User: My target is PhcB, a SAM-dependent methyltransferase from Betaproteobacteria: MMHTGISAPSPWVARWAHLLRPGARVLDLACGSGRHAAWLAARGHAVLAVDRDAEAIAGLPAGVTGRVADLEQGAWPLAGEAPFDAIVVTNYLHRPLWPHLAAALAPGGVWIYETFAAGNETVGKPSRPDFLLRPGELLEVARQYGLRVVAYEDGLVEVPKTAFMQRICAVREAAAGADAPAPARYRLDA

My starting minibinder has 94 residues: MDELLEKLIKFLDKNNYDYVIKVTKPITAAQVDYVYKSLMYDDDDDDDDFFDFESGGFKARLRKSKKGKKTRRFSSSEDGIYYSGGLESFEELE

The two are predicted to dock like this:
Amino acid sequence: MMHTGISAPSPWVARWAHLLRPGARVLDLACGSGRHAAWLAARGHAVLAVDRDAEAIAGLPAGVTGRVADLEQGAWPLAGEAPFDAIVVTNYLHRPLWPHLAAALAPGGVWIYETFAAGNETVGKPSRPDFLLRPGELLEVARQYGLRVVAYEDGLVEVPKTAFMQRICAVREAAAGADAPAPARYRLDA
Amino acid sequence: MDELLEKLIKFLDKNNYDYVIKVTKPITAAQVDYVYKSLMYDDDDDDDDFFDFESGGFKARLRKSKKGKKTRRFSSSEDGIYYSGGLESFEELE
Repeated sequence: MMHTGISAPSPWVARWAHLLRPGARVLDLACGSGRHAAWLAARGHAVLAVDRDAEAIAGLPAGVTGRVADLEQGAWPLAGEAPFDAIVVTNYLHRPLWPHLAAALAPGGVWIYETFAAGNETVGKPSRPDFLLRPGELLEVARQYGLRVVAYEDGLVEVPKTAFMQRICAVREAAAGADAPAPARYRLDA
Repeated sequence: MDELLEKLIKFLDKNNYDYVIKVTKPITAAQVDYVYKSLMYDDDDDDDDFFDFESGGFKARLRKSKKGKKTRRFSSSEDGIYYSGGLESFEELE
């Protein structure tokens, strides 16, 4: 049987992808198999997928730009990149990256993040506090970097496995100057 | 062997994990990513506990290997296809 890798994104990524402008520049950070990068590229976005595993990067479909980098050693490897219209991070946490991710997000950019949270040590891995978001942590990060929170979840999920997860969708609203007449309104139904 | 499963097994072998995996239907990228990222980005936590994962027709038991080498096996049975390296079954052995 030929396996061509038509893979569903996480429901969180799929739910908020409608906020991306057509042809958005997207960063898929610590991309793993690249299922989000592939899905977003198939929808017409220009995706840069980054992971330290060279074999994962080599396996990405041709429509995705791959980059092998160790995000936890040395200087921020994407300093030369133009800002991204969206940054997607799933199942990955390295807190020293927060300022770099904030700076890499373009005006109007969408931040879609989900990963394991406190409590997960009781049901599996990851279990170390370094890899687990504290209660409310993604809200605190969004506030610290001036991002408008569109959606946030913090709780227990059962699929694909029982896990404690925290999820956020936030936007760096474009600097509209003093002329911005009303707050932006984001569709919550996709 | 499923291309996604092959990639996962290569990762486990390269990073010295003992494993036993049972599949009863094609695995999904979500299942593979969960395991892959749990191990890739939590690999400095060298505890003796098994990592167990079961979702749909995919079941895995893993641990960081303490041995220098391991035996790889593949088998088929009425209840699924098994892949192993360093573990013989889903129960603790030896």

Where does it sit?

Model: Its second helix lies against target loops around Ala30–Ser33, Arg52–Asp53 and Asn91–Tyr92, while the following loop and strand reach the target's Lys125 and Lys161. All structures and outcomes here are computed predictions, so experiments might disagree.

User: What happens to binding with leucine in place of the binder's Asp33?

Model: It probably deteriorates sharply. This second-helix aspartate hydrogen-bonds to target Ser33 and forms a salt bridge with target Arg35. Leucine can do neither, which may explain why the design has no reliable placement.

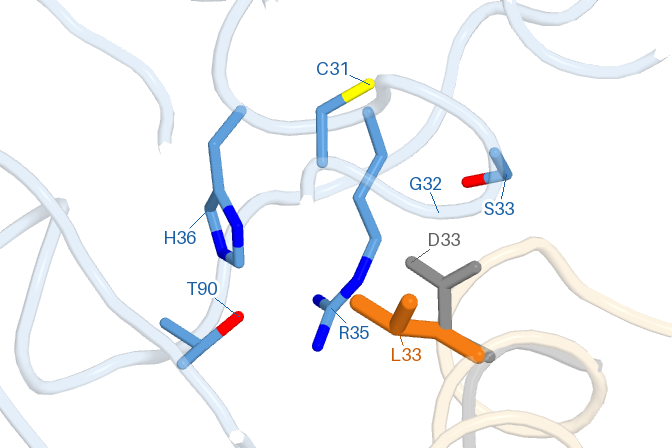
Leucine (orange) in place of Asp33 (gray), overlaid on the earlier pose, with target Ser33 and Arg35 in blue. Throughout, dashed lines are the polar contacts of just the one model drawn; the text follows the consensus of the predictions, so the two can differ.

User: Is histidine in place of Phe51 predicted to strengthen binding?

Model: No, it appears comparable. This second-strand position stops resting against target Lys125. Other contacts lapse too, but binder Lys14 gains a salt bridge to target Asp53, perhaps compensating. The starting design remains the template.

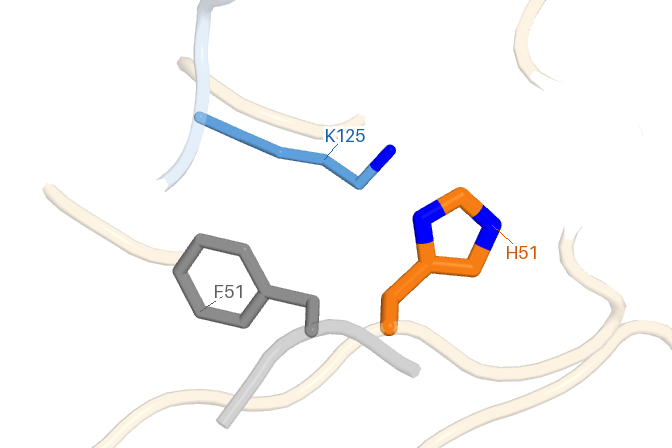
Histidine in place of Phe51, with target Lys125.

User: Before I order glutamine in place of Phe11, does it hurt binding?

Model: Yes, predicted binding suffers, and the pose becomes uncertain. Phe11, in the first helix, only grazes target Asp53, so its contacts don't explain this. It might support the binder's own fold.

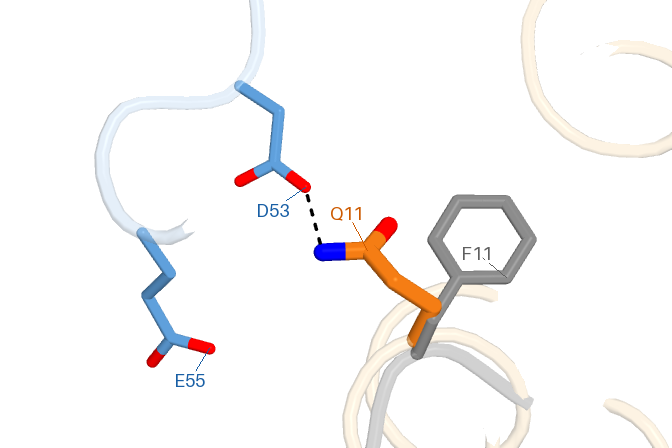
Glutamine in place of Phe11, with target Asp53 and Glu55.

User: Would tryptophan in place of Tyr41 make a stronger or weaker candidate?

Model: Weaker, the predictions suggest, with no dependable pose. This second-helix tyrosine nestles against the target's Ala30, Arg52 and Tyr92 and hydrogen-bonds to its Asp51. Tryptophan lacks the hydroxyl and may be too bulky.

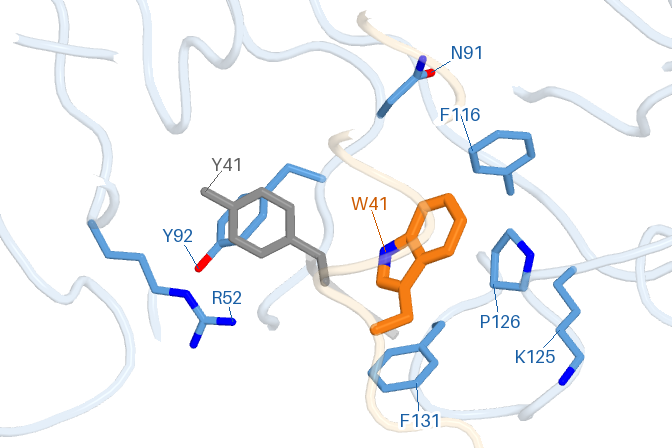
Tryptophan in place of Tyr41, with target Arg52 and Tyr92.

User: I wonder whether leucine in place of Lys37 weakens the binder.

Model: Yes, it is predicted to be far weaker, and it cannot be placed reliably. From the second helix, Lys37 hydrogen-bonds to the backbone of target Ala30 and Thr90, and to that threonine's side chain. Leucine has no ammonium group to donate those bonds.

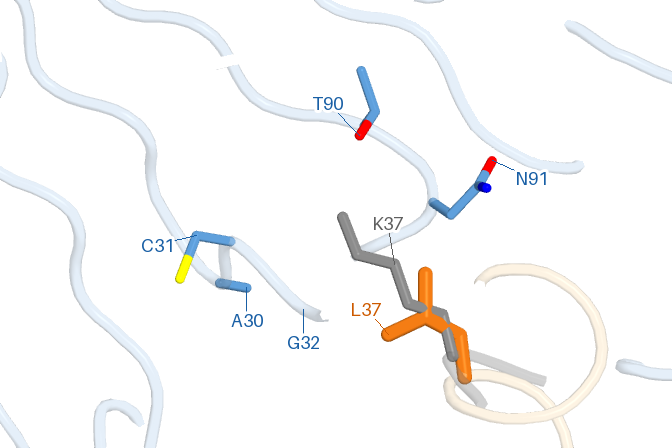
Leucine in place of Lys37, with target Ala30, Thr90 and Asn91.

User: What happens with alanine in place of Glu3 and aspartate in place of Ala29?

Model: Predicted binding improves, and this design becomes the template. On the second helix, Ala29 leans on target Arg35, whereas aspartate hydrogen-bonds to target Ser7 and the backbone of target Ala8. Position 3, in the first helix, has no lasting target contact either way. The new bonds may help, but neither edit is tested alone.

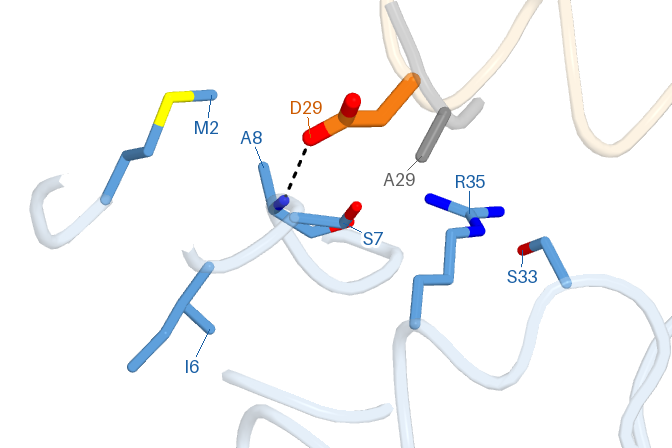
Aspartate in place of Ala29, with target Ser7, Ala8 and Arg35.

User: Is asparagine in place of Lys37 predicted to strengthen binding?

Model: No, the design appears to bind far more weakly, with no trustworthy pose. Asparagine is polar, but it is uncharged and probably too short to reach target Ala30 and Thr90.

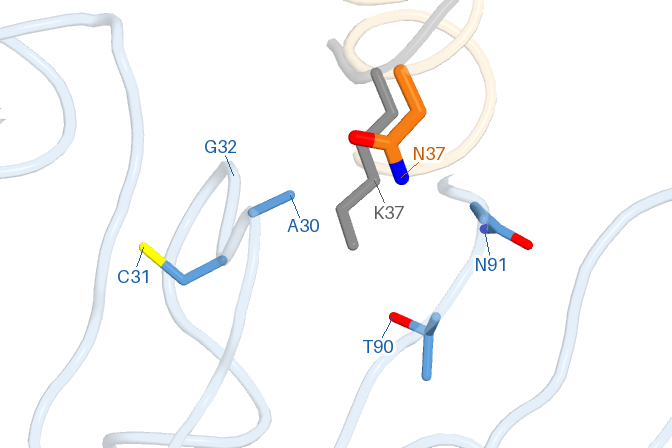
Asparagine in place of Lys37, with target Ala30 and Thr90.

User: Before I order glutamate in place of Asp45, does it hurt?

Model: No, it is predicted to be essentially neutral. In the template this loop aspartate has no stable target partner, and the longer glutamate only brushes target Arg128. The template keeps aspartate.

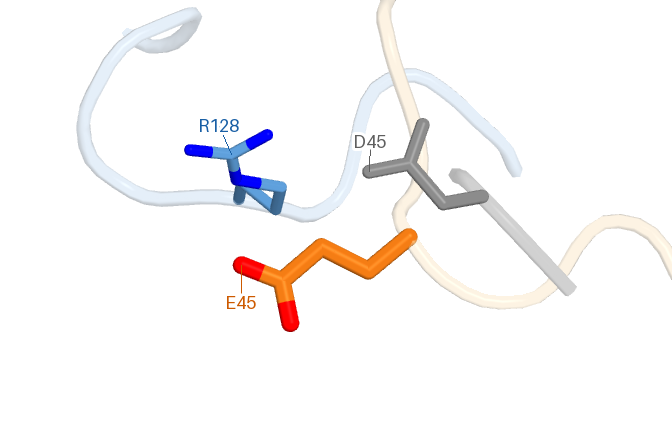
Glutamate in place of Asp45, with target Arg128 and the old binder overlaid on the new pose.

User: Would lysine in place of Met40 be stronger or weaker?

Model: Weaker, as modelled. Both residues touch target Asp53 from the second helix, and lysine adds salt bridges to it and to target Asp51. However, binder Tyr36 loses its hydrogen bond to that Asp51 and its packing against Asp53. Lysine may be competing with a neighbour for the same partners.

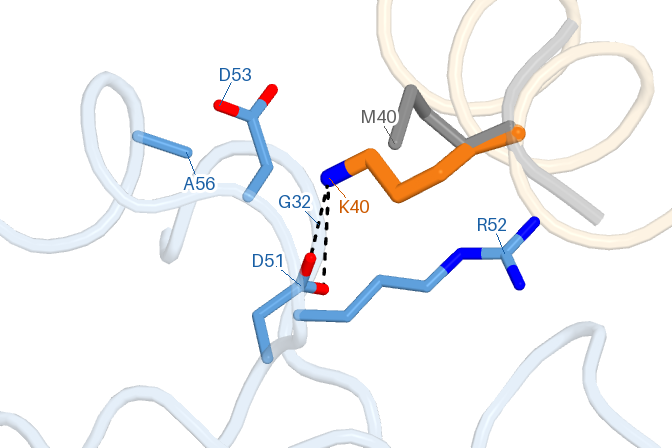
Lysine in place of Met40, with target Asp51, Arg52 and Asp53.

User: Might serine in place of Asp42 weaken the binder?

Model: It is predicted to be stronger, in fact, and joins the template. This loop aspartate only skims target Lys125 and Phe131, while serine settles against target Pro126. A small, neutral residue may suit that partly nonpolar patch, though contacts also come and go elsewhere.

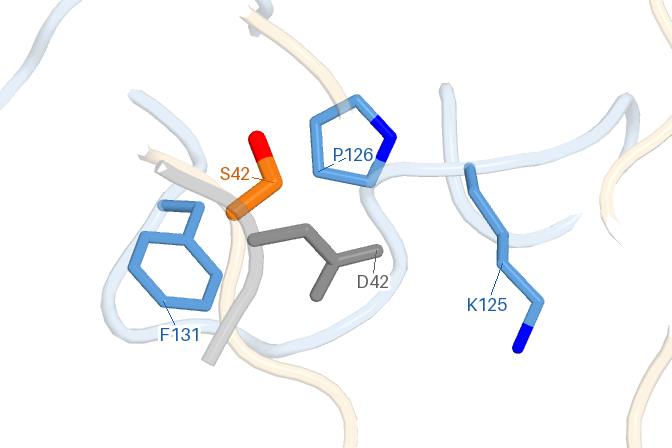
Serine in place of Asp42, with target Lys125, Pro126 and Phe131.

User: What happens with tyrosine in place of Lys14?

Model: Predicted binding stays level, so the template stands. This first-helix position still touches target Glu55 but gives up the salt bridge. New contacts, including a hydrogen bond from binder Asn15 to target Asp53, may offset that.

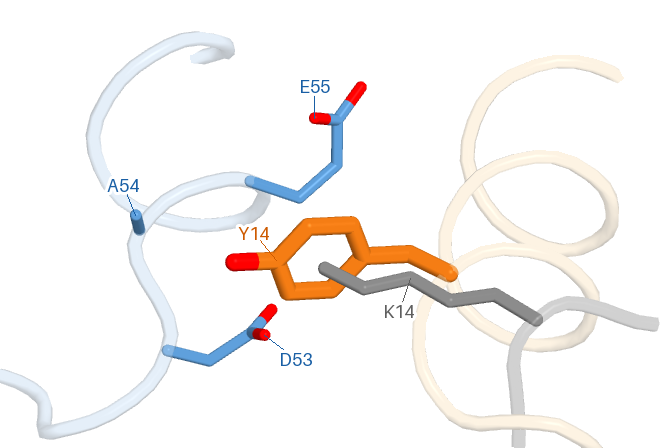
Tyrosine in place of Lys14, with target Asp53 and Glu55.

User: Is glutamine in place of Tyr41 predicted to bind more strongly?

Model: No, it appears weaker. Glutamine keeps contact with the target's Tyr92 and reaches its Phe131 and Leu93 backbone, but abandons its Ala30, Asp51 and Arg52. The new partners apparently cannot replace those held by the ring and hydroxyl.

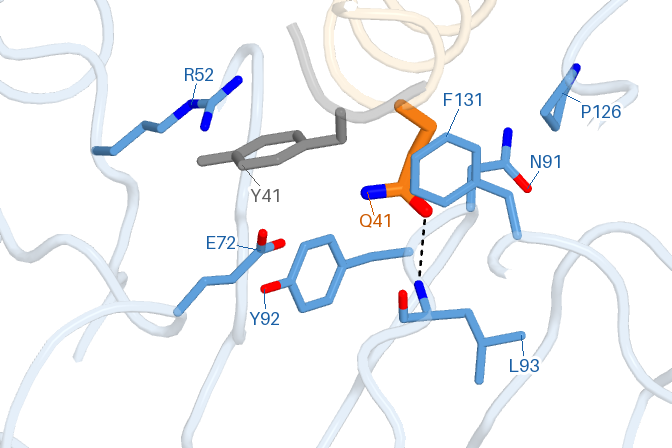
Glutamine in place of Tyr41, with target Tyr92, Leu93 and Phe131.

User: Before I order arginine in place of Lys37 with glutamate in place of Asp52, do they hurt?

Model: Yes, predicted binding suffers badly, and no convincing pose emerges. Arginine keeps the charge, but its broad tip may not fit beside target Ala30 and Thr90. Binder Asp52, on the second strand, scarcely meets target Lys161, although its edit could share the blame.

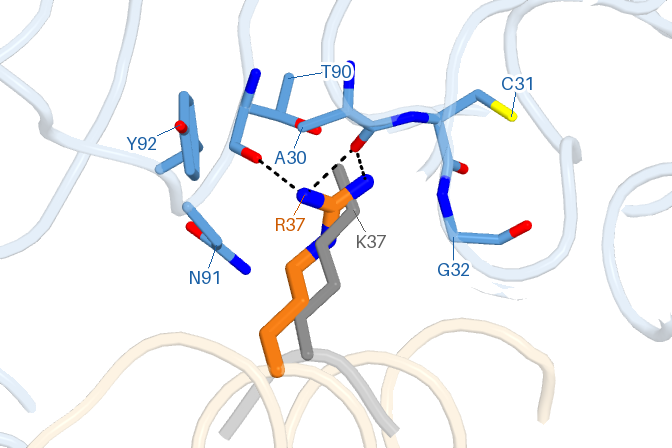
Arginine in place of Lys37, with target Ala30, Gly32 and Thr90.

User: Would tryptophan in place of Thr28 be stronger or weaker?

Model: Weaker, by prediction. This loop threonine has no persistent target contact. Tryptophan reaches target Val159, but binder Tyr34 and Ser55 lose their packing against target Pro160, as does binder Asp33 against target Ser33. The large ring may nudge the binder out of position.

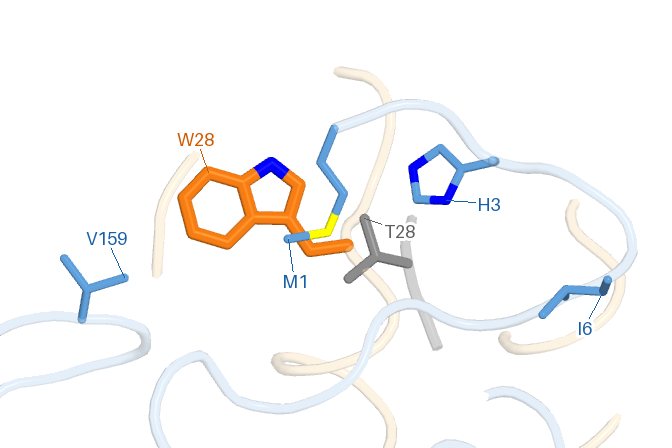
Tryptophan in place of Thr28, with target Ile6 and Val159.

User: I wonder whether asparagine in place of Phe11 plus valine in place of Tyr41 weakens binding.

Model: Yes, the expected loss is large, and the placement is unresolved. Valine lacks the reach and hydroxyl that tyrosine uses at target Asp51, while asparagine removes a ring that hardly meets the target. Other edits at each position fare worse alone, so both may contribute.

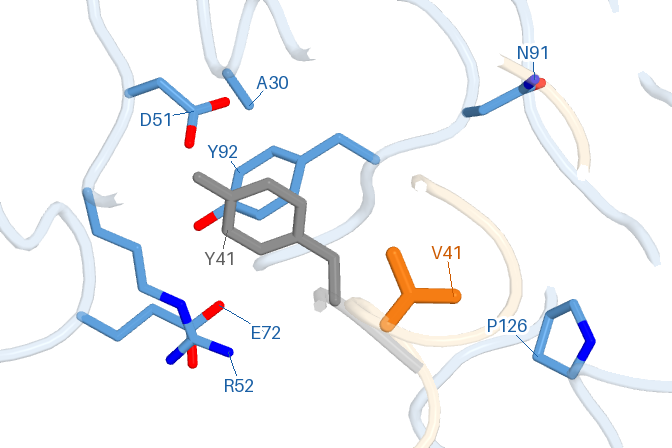
Valine in place of Tyr41, with target Asp51, Arg52 and Tyr92.

User: What happens with phenylalanine in place of both Tyr34 and Lys37?

Model: Predicted binding deteriorates greatly. In the second helix, Phe34 retains target Phe116 and Lys161 but loses target Pro160. Phe37 lies against target Ala30, Gly32 and Asn91 without lysine's hydrogen bonds. Filling that space seems insufficient, though the two edits cannot be separated.

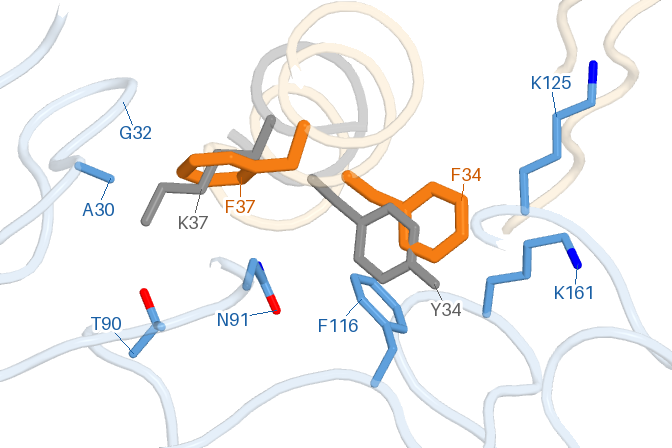
Phenylalanine in place of Tyr34 and Lys37, with target Ala30, Thr90, Phe116 and Lys161.

User: Is glutamine in place of Lys7 predicted to strengthen binding?

Model: No, it appears comparable and is not kept. This first-helix lysine only grazes target Gly59, and glutamine finds no regular partner, so little is lost.

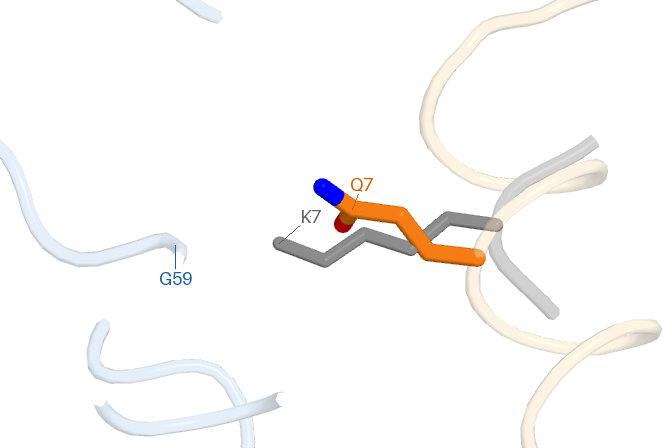
Glutamine in place of Lys7, with target Gly59.

User: Before I order tyrosine in place of Val32, does it hurt?

Model: No, it is actually predicted to help, and it enters the template. Valine makes no consistent target contact from the second helix, whereas tyrosine reaches target Ser33. Binder Ala30 also meets target Pro160, and binder Tyr34 hydrogen-bonds to the backbone of target Lys125. Some packing is lost elsewhere, but the larger side chain may seat the helix better.

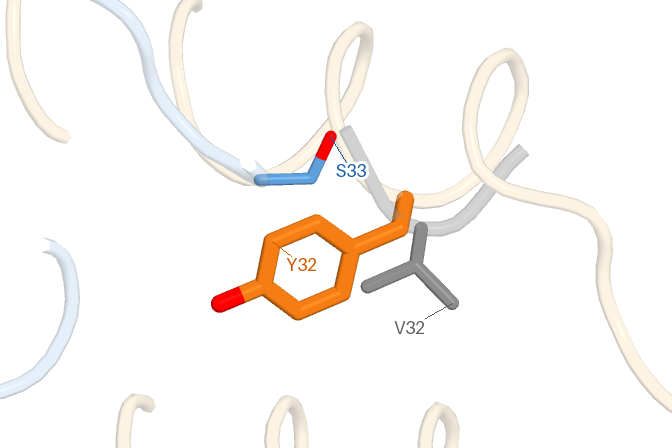
Tyrosine in place of Val32, with target Ser33.

User: Which design is best overall?

Model: The one with alanine in place of Glu3, aspartate in place of Ala29, tyrosine in place of Val32 and serine in place of Asp42. It is predicted to bind far better than the start: MDALLEKLIKFLDKNNYDYVIKVTKPITDAQYDYVYKSLMYSDDDDDDDFFDFESGGFKARLRKSKKGKKTRRFSSSEDGIYYSGGLESFEELE

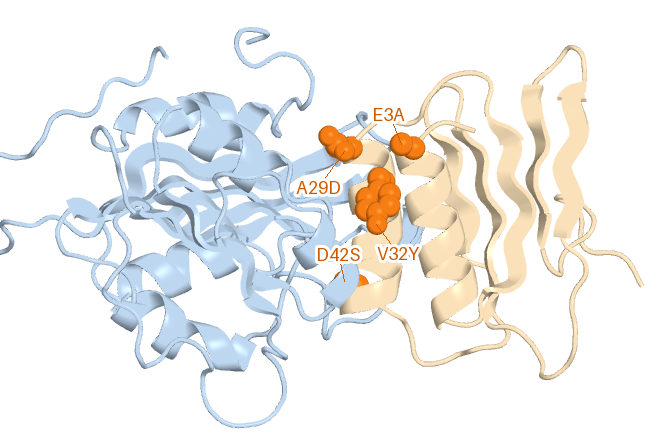
The final complex, with the target pale blue, the binder pale orange and the changed side chains as orange spheres.

User: What does this target want from a binder?

Model: The predictions favor a second helix with well-placed polar groups. They prefer lysine at 37 to donate hydrogen bonds to target Ala30 and Thr90, tyrosine at 41 to engage target Asp51, Arg52 and Tyr92, and aspartate at 33 for target Ser33 and Arg35. Binder Tyr34, Tyr36 and Met40 supply the surrounding packing.

At the edges, they favor tyrosine at 32, a small neutral serine at 42, and aspartate at 29 together with alanine at 3. Binder positions 7, 14, 45 and 51 tolerate the edits tried. The predictions argue against replacing the binder's Asp33, Lys37 or Tyr41, making Phe11 polar, or adding lysine at 40 or tryptophan at 28, where new contacts come at the expense of existing ones.